# A nanobody against adenosylmethionine decarboxylase

The target is adenosylmethionine decarboxylase from Alphaproteobacteria, an enzyme of polyamine biosynthesis. The site is a helix together with the loop leading into it, an adjacent strand and a few nearby residues.

Target sequence: MPPAQPQPLPAPGPAGVQLVIELRGGEGLDDAARIEQAFRDCVAACGARLLHLHTHRFSPQGVTGVAVLAESHITVHTWPEHGYAAFDIFMCGAADPWRAVPVLRRAFATEDVAVTELRRGPA

Starting nanobody: QLQLVESGGGLVQAGGSMRLSCAASGFTNIVSTGWHRQAPGKQRELVAKIVDGLTYYDDSVKGRFTISRDNTKNTVYLQMNSLKVEDTAVYYCAAYDKGDDEMKEYWGQGTQVTVSS

Predicted complex (target, then binder):
Amino acid sequence: MPPAQPQPLPAPGPAGVQLVIELRGGEGLDDAARIEQAFRDCVAACGARLLHLHTHRFSPQGVTGVAVLAESHITVHTWPEHGYAAFDIFMCGAADPWRAVPVLRRAFATEDVAVTELRRGPA
Amino acid sequence: QLQLVESGGGLVQAGGSMRLSCAASGFTNIVSTGWHRQAPGKQRELVAKIVDGLTYYDDSVKGRFTISRDNTKNTVYLQMNSLKVEDTAVYYCAAYDKGDDEMKEYWGQGTQVTVSS
Repeated sequence: MPPAQPQPLPAPGPAGVQLVIELRGGEGLDDAARIEQAFRDCVAACGARLLHLHTHRFSPQGVTGVAVLAESHITVHTWPEHGYAAFDIFMCGAADPWRAVPVLRRAFATEDVAVTELRRGPA
Repeated sequence: QLQLVESGGGLVQAGGSMRLSCAASGFTNIVSTGWHRQAPGKQRELVAKIVDGLTYYDDSVKGRFTISRDNTKNTVYLQMNSLKVEDTAVYYCAAYDKGDDEMKEYWGQGTQVTVSS
């Protein structure tokens, strides 16, 4: 039964929060196992649930990776030669993607982490 | 009942300062807090965030605004200096709280900040 009672739209809460993260001055960015552990730590810190995790190592260096979550996903692409990694974290539902930022700082031994937040969704 | 209540908004001249407060009641485990703002006709945008004592600021306010948190009062603040007309907006406090196994984002009702030239 579609009870179509009119519901006020949620106040300014977004359907999803995406963080676009520029990580600079990082160490361990060619270490796929370290990157995979960082994904698991981020997922735990954010209160999300990991469904699938895959990383791919490039020659001569660099790693790309994706974590599929019940709440959406985390991705990364690294340029170890520049100490740089591009992460994005997109989460909806009951997870806080900002909790990943301190995790990434520790995992890759850098404080140079710049974050852009985007609020996205059908409403 | 979980509640965020903003205060401290009002009218201020350009170049002036203002401090916003966000009192959190009923929360047991706030894991991140921040301030957003929405100017007339624009989308709500993040102004400042604090997570585990680490702070982030939008480029438009960096160097002028400071976010801080008083855990003993369960209150987050936004100190706004060198205010510009472009800072005119409704300012909203937001917080993530971890309940049992689930985080949820809560919002206050907003406080109006008007910067006159």

All structures and binding effects described here are computed predictions, and none has been measured. Residues are numbered sequentially along each chain, without an antibody numbering scheme.

In the starting model, the binder's CDR2 region lies against target W98, R99 and P102, while CDR1 and CDR3 meet target D96. Framework residues reach target P12, W98, E117 and R119. Each trial mutates the working design, meaning the best binder so far, and is compared with it.

## The CDRs around target D96 and R99

What does V51W do in CDR2? It is expected to hurt badly. The binder's V51 nestles against W98, R99 and P102 of the target helix, and with tryptophan there the nanobody has no reliable placement. A space that suits valine is probably too small for an indole ring.

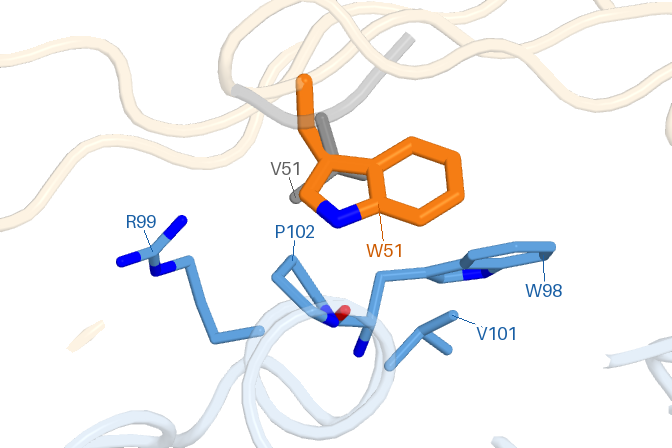
V51W is laid onto the earlier design's pose, with the old side chain gray, the new one orange and target W98, R99, V101 and P102 blue. The close-ups each come from a single predicted structure, whose polar contacts are dashed; only those that persist from model to model count as bonds in the text.

How does the neighboring mutation D52Q fare? The variant is expected to be a much weaker binder. The binder's D52 forms a salt bridge with target R99 and touches P102. Glutamine is longer and neutral, so the loss of that charge pairing may be why no convincing complex emerges.

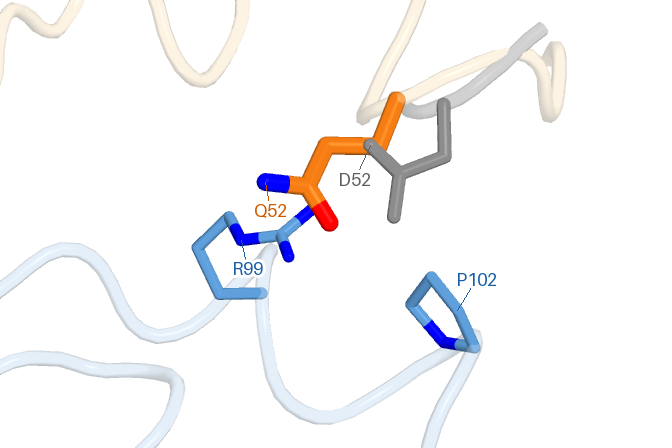
D52Q is overlaid on the earlier pose beside target R99 and P102.

What follows from Y96H in CDR3? This mutation is expected to help, and it enters the working design. Tyrosine only rests against target D96, whereas the smaller histidine also hydrogen bonds to it.

Elsewhere, binder K49 gains a salt bridge with target D96, and hydrogen bonds form from the binder's V31 backbone to target R99 and from binder K98 to the target's A44 backbone. Binder H36 loses its hydrogen bond to target E117, while binder Y56 and M103 stop packing against target V115 and D96, respectively. The benefit may come from this wider adjustment as much as from the histidine itself.

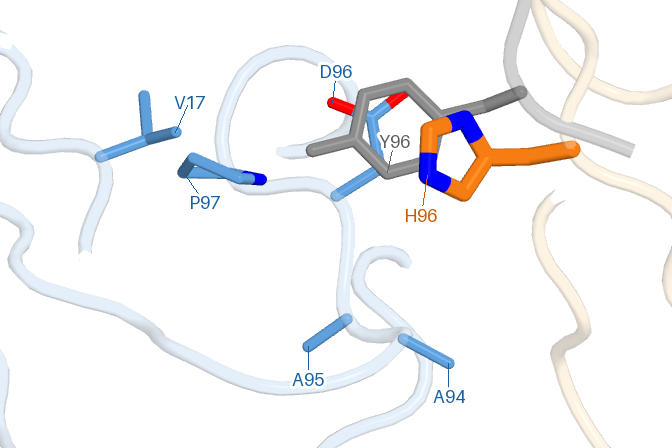
Y96H is shown with target V17, A94, A95, D96 and P97.

What happens with S32L in CDR1? A far weaker binder is expected. The hydroxyl of binder S32 hydrogen bonds to target D96, and the leucine variant cannot be placed with confidence. Leucine has no hydroxyl to offer, and it would probably crowd the carboxylate with nonpolar bulk.

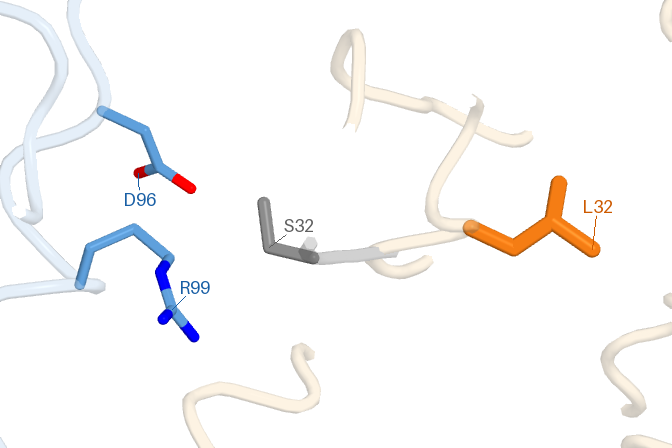
S32L is laid onto the earlier pose near target D96 and R99.

## CDR2 and the surface around target W98

How does Y56R change things? It is expected to hurt greatly, and the binding geometry becomes uncertain. In the working design, binder Y56 lies against target W98 and V101. A flexible, charged arginine is likely a poor substitute for an aromatic ring on this hydrophobic patch.

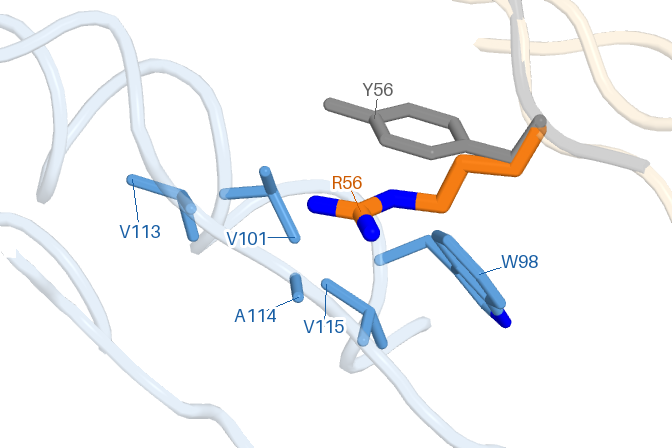
Y56R is overlaid on the earlier pose with target W98, V101, V113, A114 and V115.

And Y56F at the same position? This variant is expected to be a stronger binder, so the working design becomes Y56F+Y96H. Phenylalanine keeps the contacts with target W98 and V101 and also packs against V115. Removing the hydroxyl plausibly lets the ring settle better among these nonpolar side chains. Binder M103 also regains contact with target D96, while binder K49 loses its salt bridge to that residue and binder L54 leaves target P102.

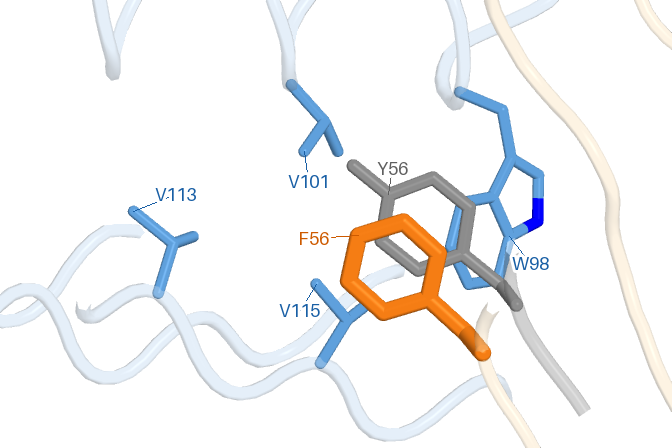
Y56F appears among target W98, V101, V113 and V115.

What is the effect of K49M? It is expected to hurt severely. Binder K49 lies along target W98, and although methionine has a similarly flexible, unbranched chain, the variant has no dependable pose. The lysine's positive charge near target D96 may matter, though the working design shows no steady salt bridge there.

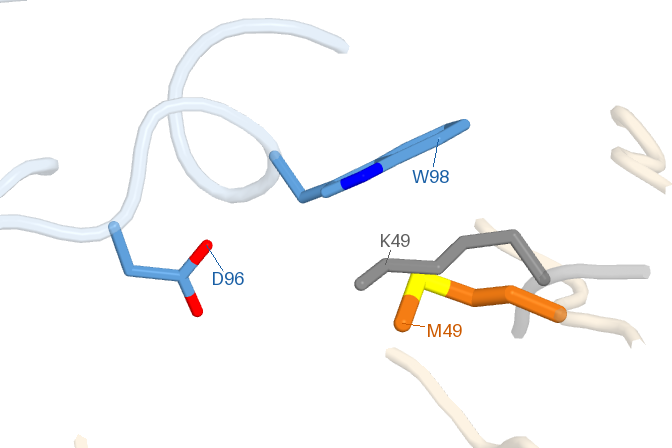
K49M is shown beside target D96 and W98.

How about K49I? This too is expected to be a much weaker binder, with no trustworthy arrangement on the target. Isoleucine is shorter than lysine, branched and uncharged. Together with the methionine result, this suggests that binder K49 provides more than a nonpolar surface for target W98.

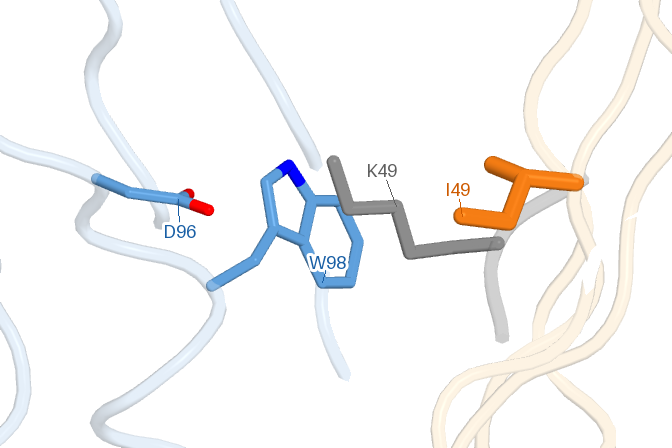
K49I is drawn with target D96 and W98.

What comes of G53D in the CDR2 loop? It is expected to help, and the working design becomes G53D+Y56F+Y96H. Neither glycine nor aspartate makes a lasting contact with the target, and the only change elsewhere is that binder D52 stops touching target P102. The contacts do not explain the gain. Aspartate might restrain the loop or complement the positive charge of the target helix, but both ideas are conjecture.

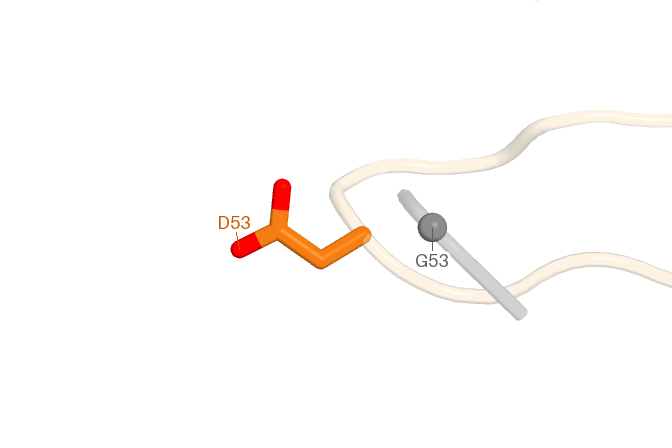
G53D is shown with no target residue close enough to draw.

## From target R99 to the loop and strand

What does V31Q do in CDR1? Binding is expected to stay about the same, and the working design keeps valine. Either residue leans against target R99 and hydrogen bonds to it through the binder's backbone. That bond does not require a particular side chain, which may explain the tolerance.

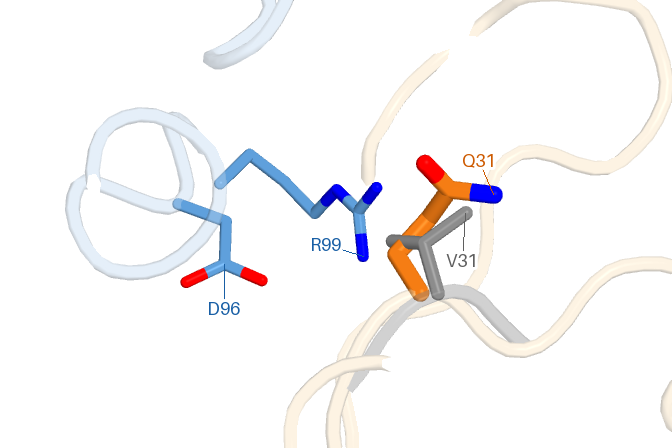
V31Q appears next to target D96 and R99.

How does D101G in CDR3 turn out? It is expected to make little difference and is not adopted. Binder position 101 has no persistent contact with the target as either aspartate or glycine, so removing the side chain appears to cost the interface nothing.

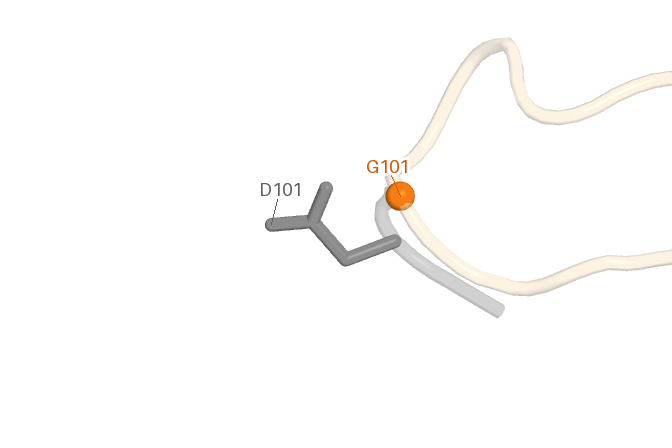
D101G is pictured with no target residue within drawing range.

What if H96Y restores the original tyrosine? The variant is expected to bind about equally well, and histidine stays. By now binder H96 rests against target D96 without its earlier hydrogen bond, and tyrosine does likewise. The pose shifts, bringing binder E102 against target A94 and giving binder M103 a backbone-to-backbone hydrogen bond with that alanine. Histidine's earlier advantage therefore seems to depend on the rest of the design.

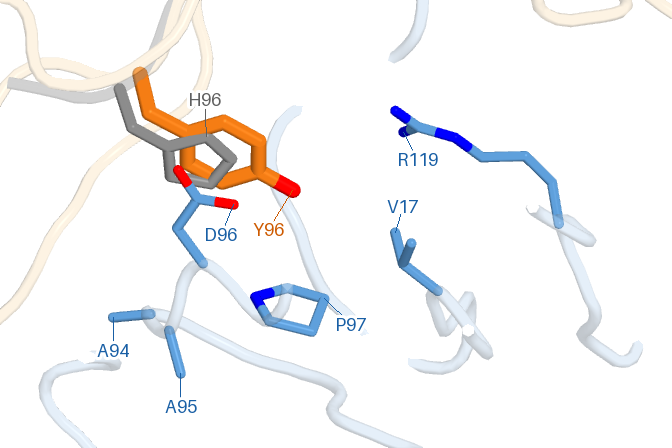
H96Y is shown with target V17, A94, A95, D96, P97 and R119.

Where does F56D in CDR2 lead? It is expected to give a far weaker binder. The ring of binder F56 covers target W98, V101 and V115, and with aspartate no clear binding mode remains. Since arginine also fares badly here, the patch seems to favor a nonpolar ring over a charge of either sign.

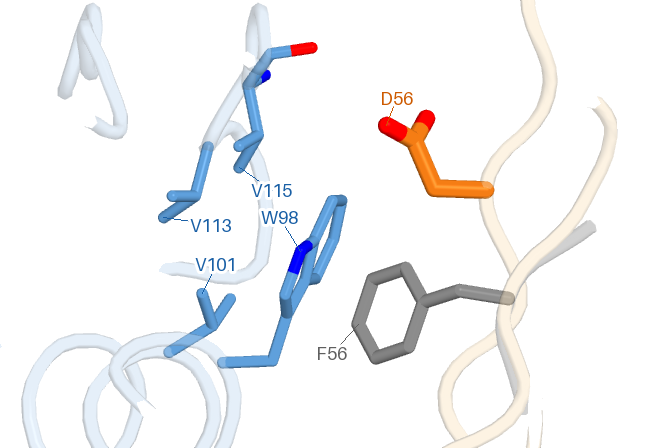
F56D is drawn among target W98, V101, V113 and V115.

What does H96R do in CDR3? It is expected to hurt. Arginine keeps histidine's contact with target D96, adds a salt bridge to it and hydrogen bonds to the target's A95 backbone. However, it also puts a positive charge close to target R119, and binder V51 loses contact with target R99. The repulsion and lost packing may outweigh the new bonds, so a salt bridge is best judged together with its surroundings.

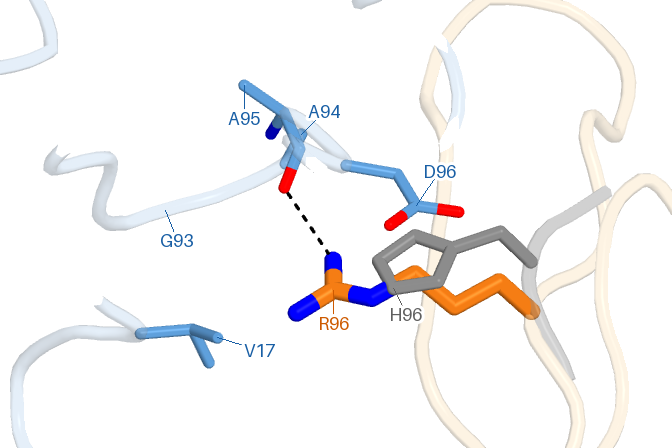
H96R appears with target V17, G93, A94, A95 and D96.

And D100G, further along CDR3? No appreciable change in binding is expected, so aspartate is retained. Neither the old nor the new residue steadily touches the target. Like its neighbor D101, binder D100 seems to contribute little to recognition.

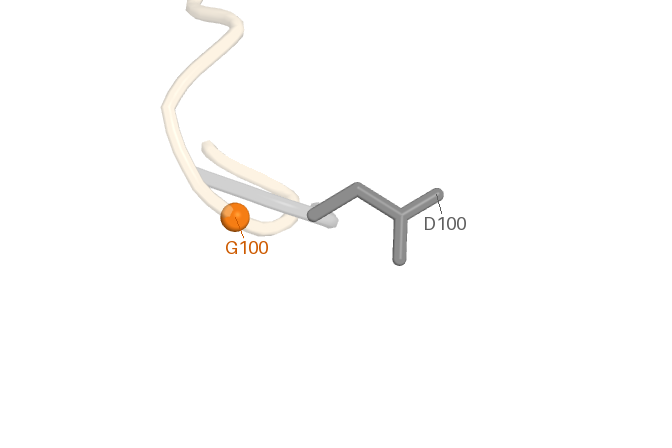
D100G is shown with no target residue near enough to include.

## The binder lysine beside target W98

How does K49F fare? It is expected to hurt greatly. Binder K49 packs against target W98, and a phenyl ring could in principle do the same, yet the variant finds no reliable pose. An aromatic side chain apparently replaces lysine no better than the aliphatic ones do.

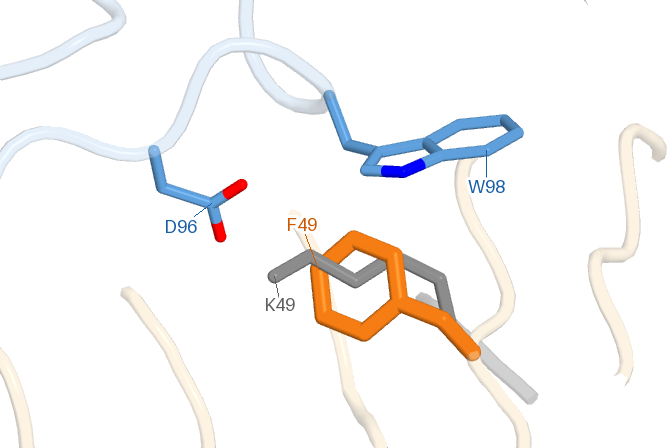
K49F is pictured beside target D96 and W98.

What does K49I do now that G53D is present? Again, a much weaker binder is expected. This time the complex can be modelled: isoleucine touches target W98 as lysine does, but the pose shifts and binder H36 loses its hydrogen bond to target E117, which the working design has regained. Contact with the tryptophan thus seems insufficient. Every replacement tried here lacks lysine's charged tip, a plausible common cause that the contacts do not confirm.

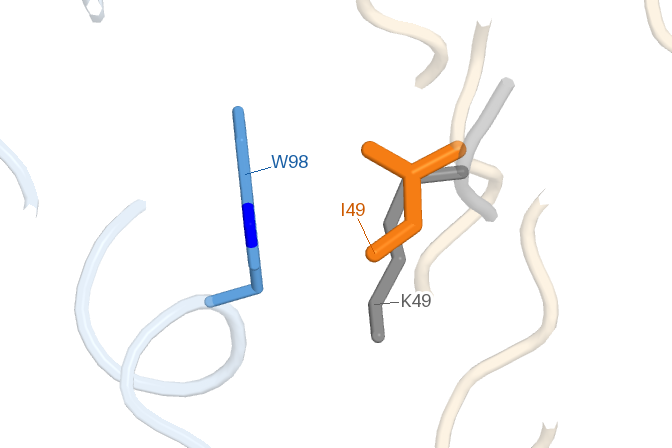
K49I is shown against target W98.

## The whole interface

The best design overall is G53D+Y56F+Y96H. It is expected to be a much stronger binder than the starting nanobody, and its interface is predicted with confidence.

Final sequence: QLQLVESGGGLVQAGGSMRLSCAASGFTNIVSTGWHRQAPGKQRELVAKIVDDLTFYDDSVKGRFTISRDNTKNTVYLQMNSLKVEDTAVYYCAAHDKGDDEMKEYWGQGTQVTVSS

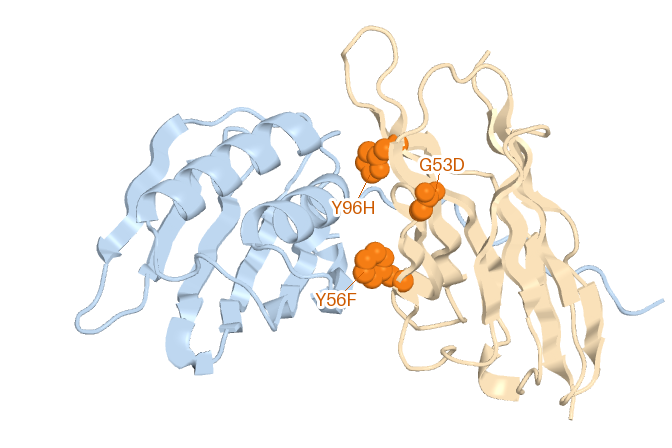
The final complex has the target in pale blue and the binder in pale orange, with the side chains from G53D, Y56F and Y96H as orange spheres.

## What this target wants from a binder

The predictions favor close, well-sized packing around target W98. Binder position 56 does best with phenylalanine against target W98, V101 and V115, and position 51 favors compact valine over tryptophan. Position 49 favors lysine over every hydrophobic replacement tried, even though its visible role is packing.

Beside that patch, they favor short polar partners for the target's charges: binder S32 for target D96 and binder D52 for target R99. Binder position 96 accepts histidine or tyrosine in the final context, and aspartate is preferred to glycine at 53 despite making no steady contact. The model also pairs binder H36 with target E117 and binder E105 with target R119, though no trial mutates them. Binder positions 31, 100 and 101 tolerate the mutations tried without gaining from them.

In the binder, the predictions argue against bulk at 32 or 51, a charge at 56, the loss of charge at 49 or 52, and an arginine at 96 that reaches toward target R119.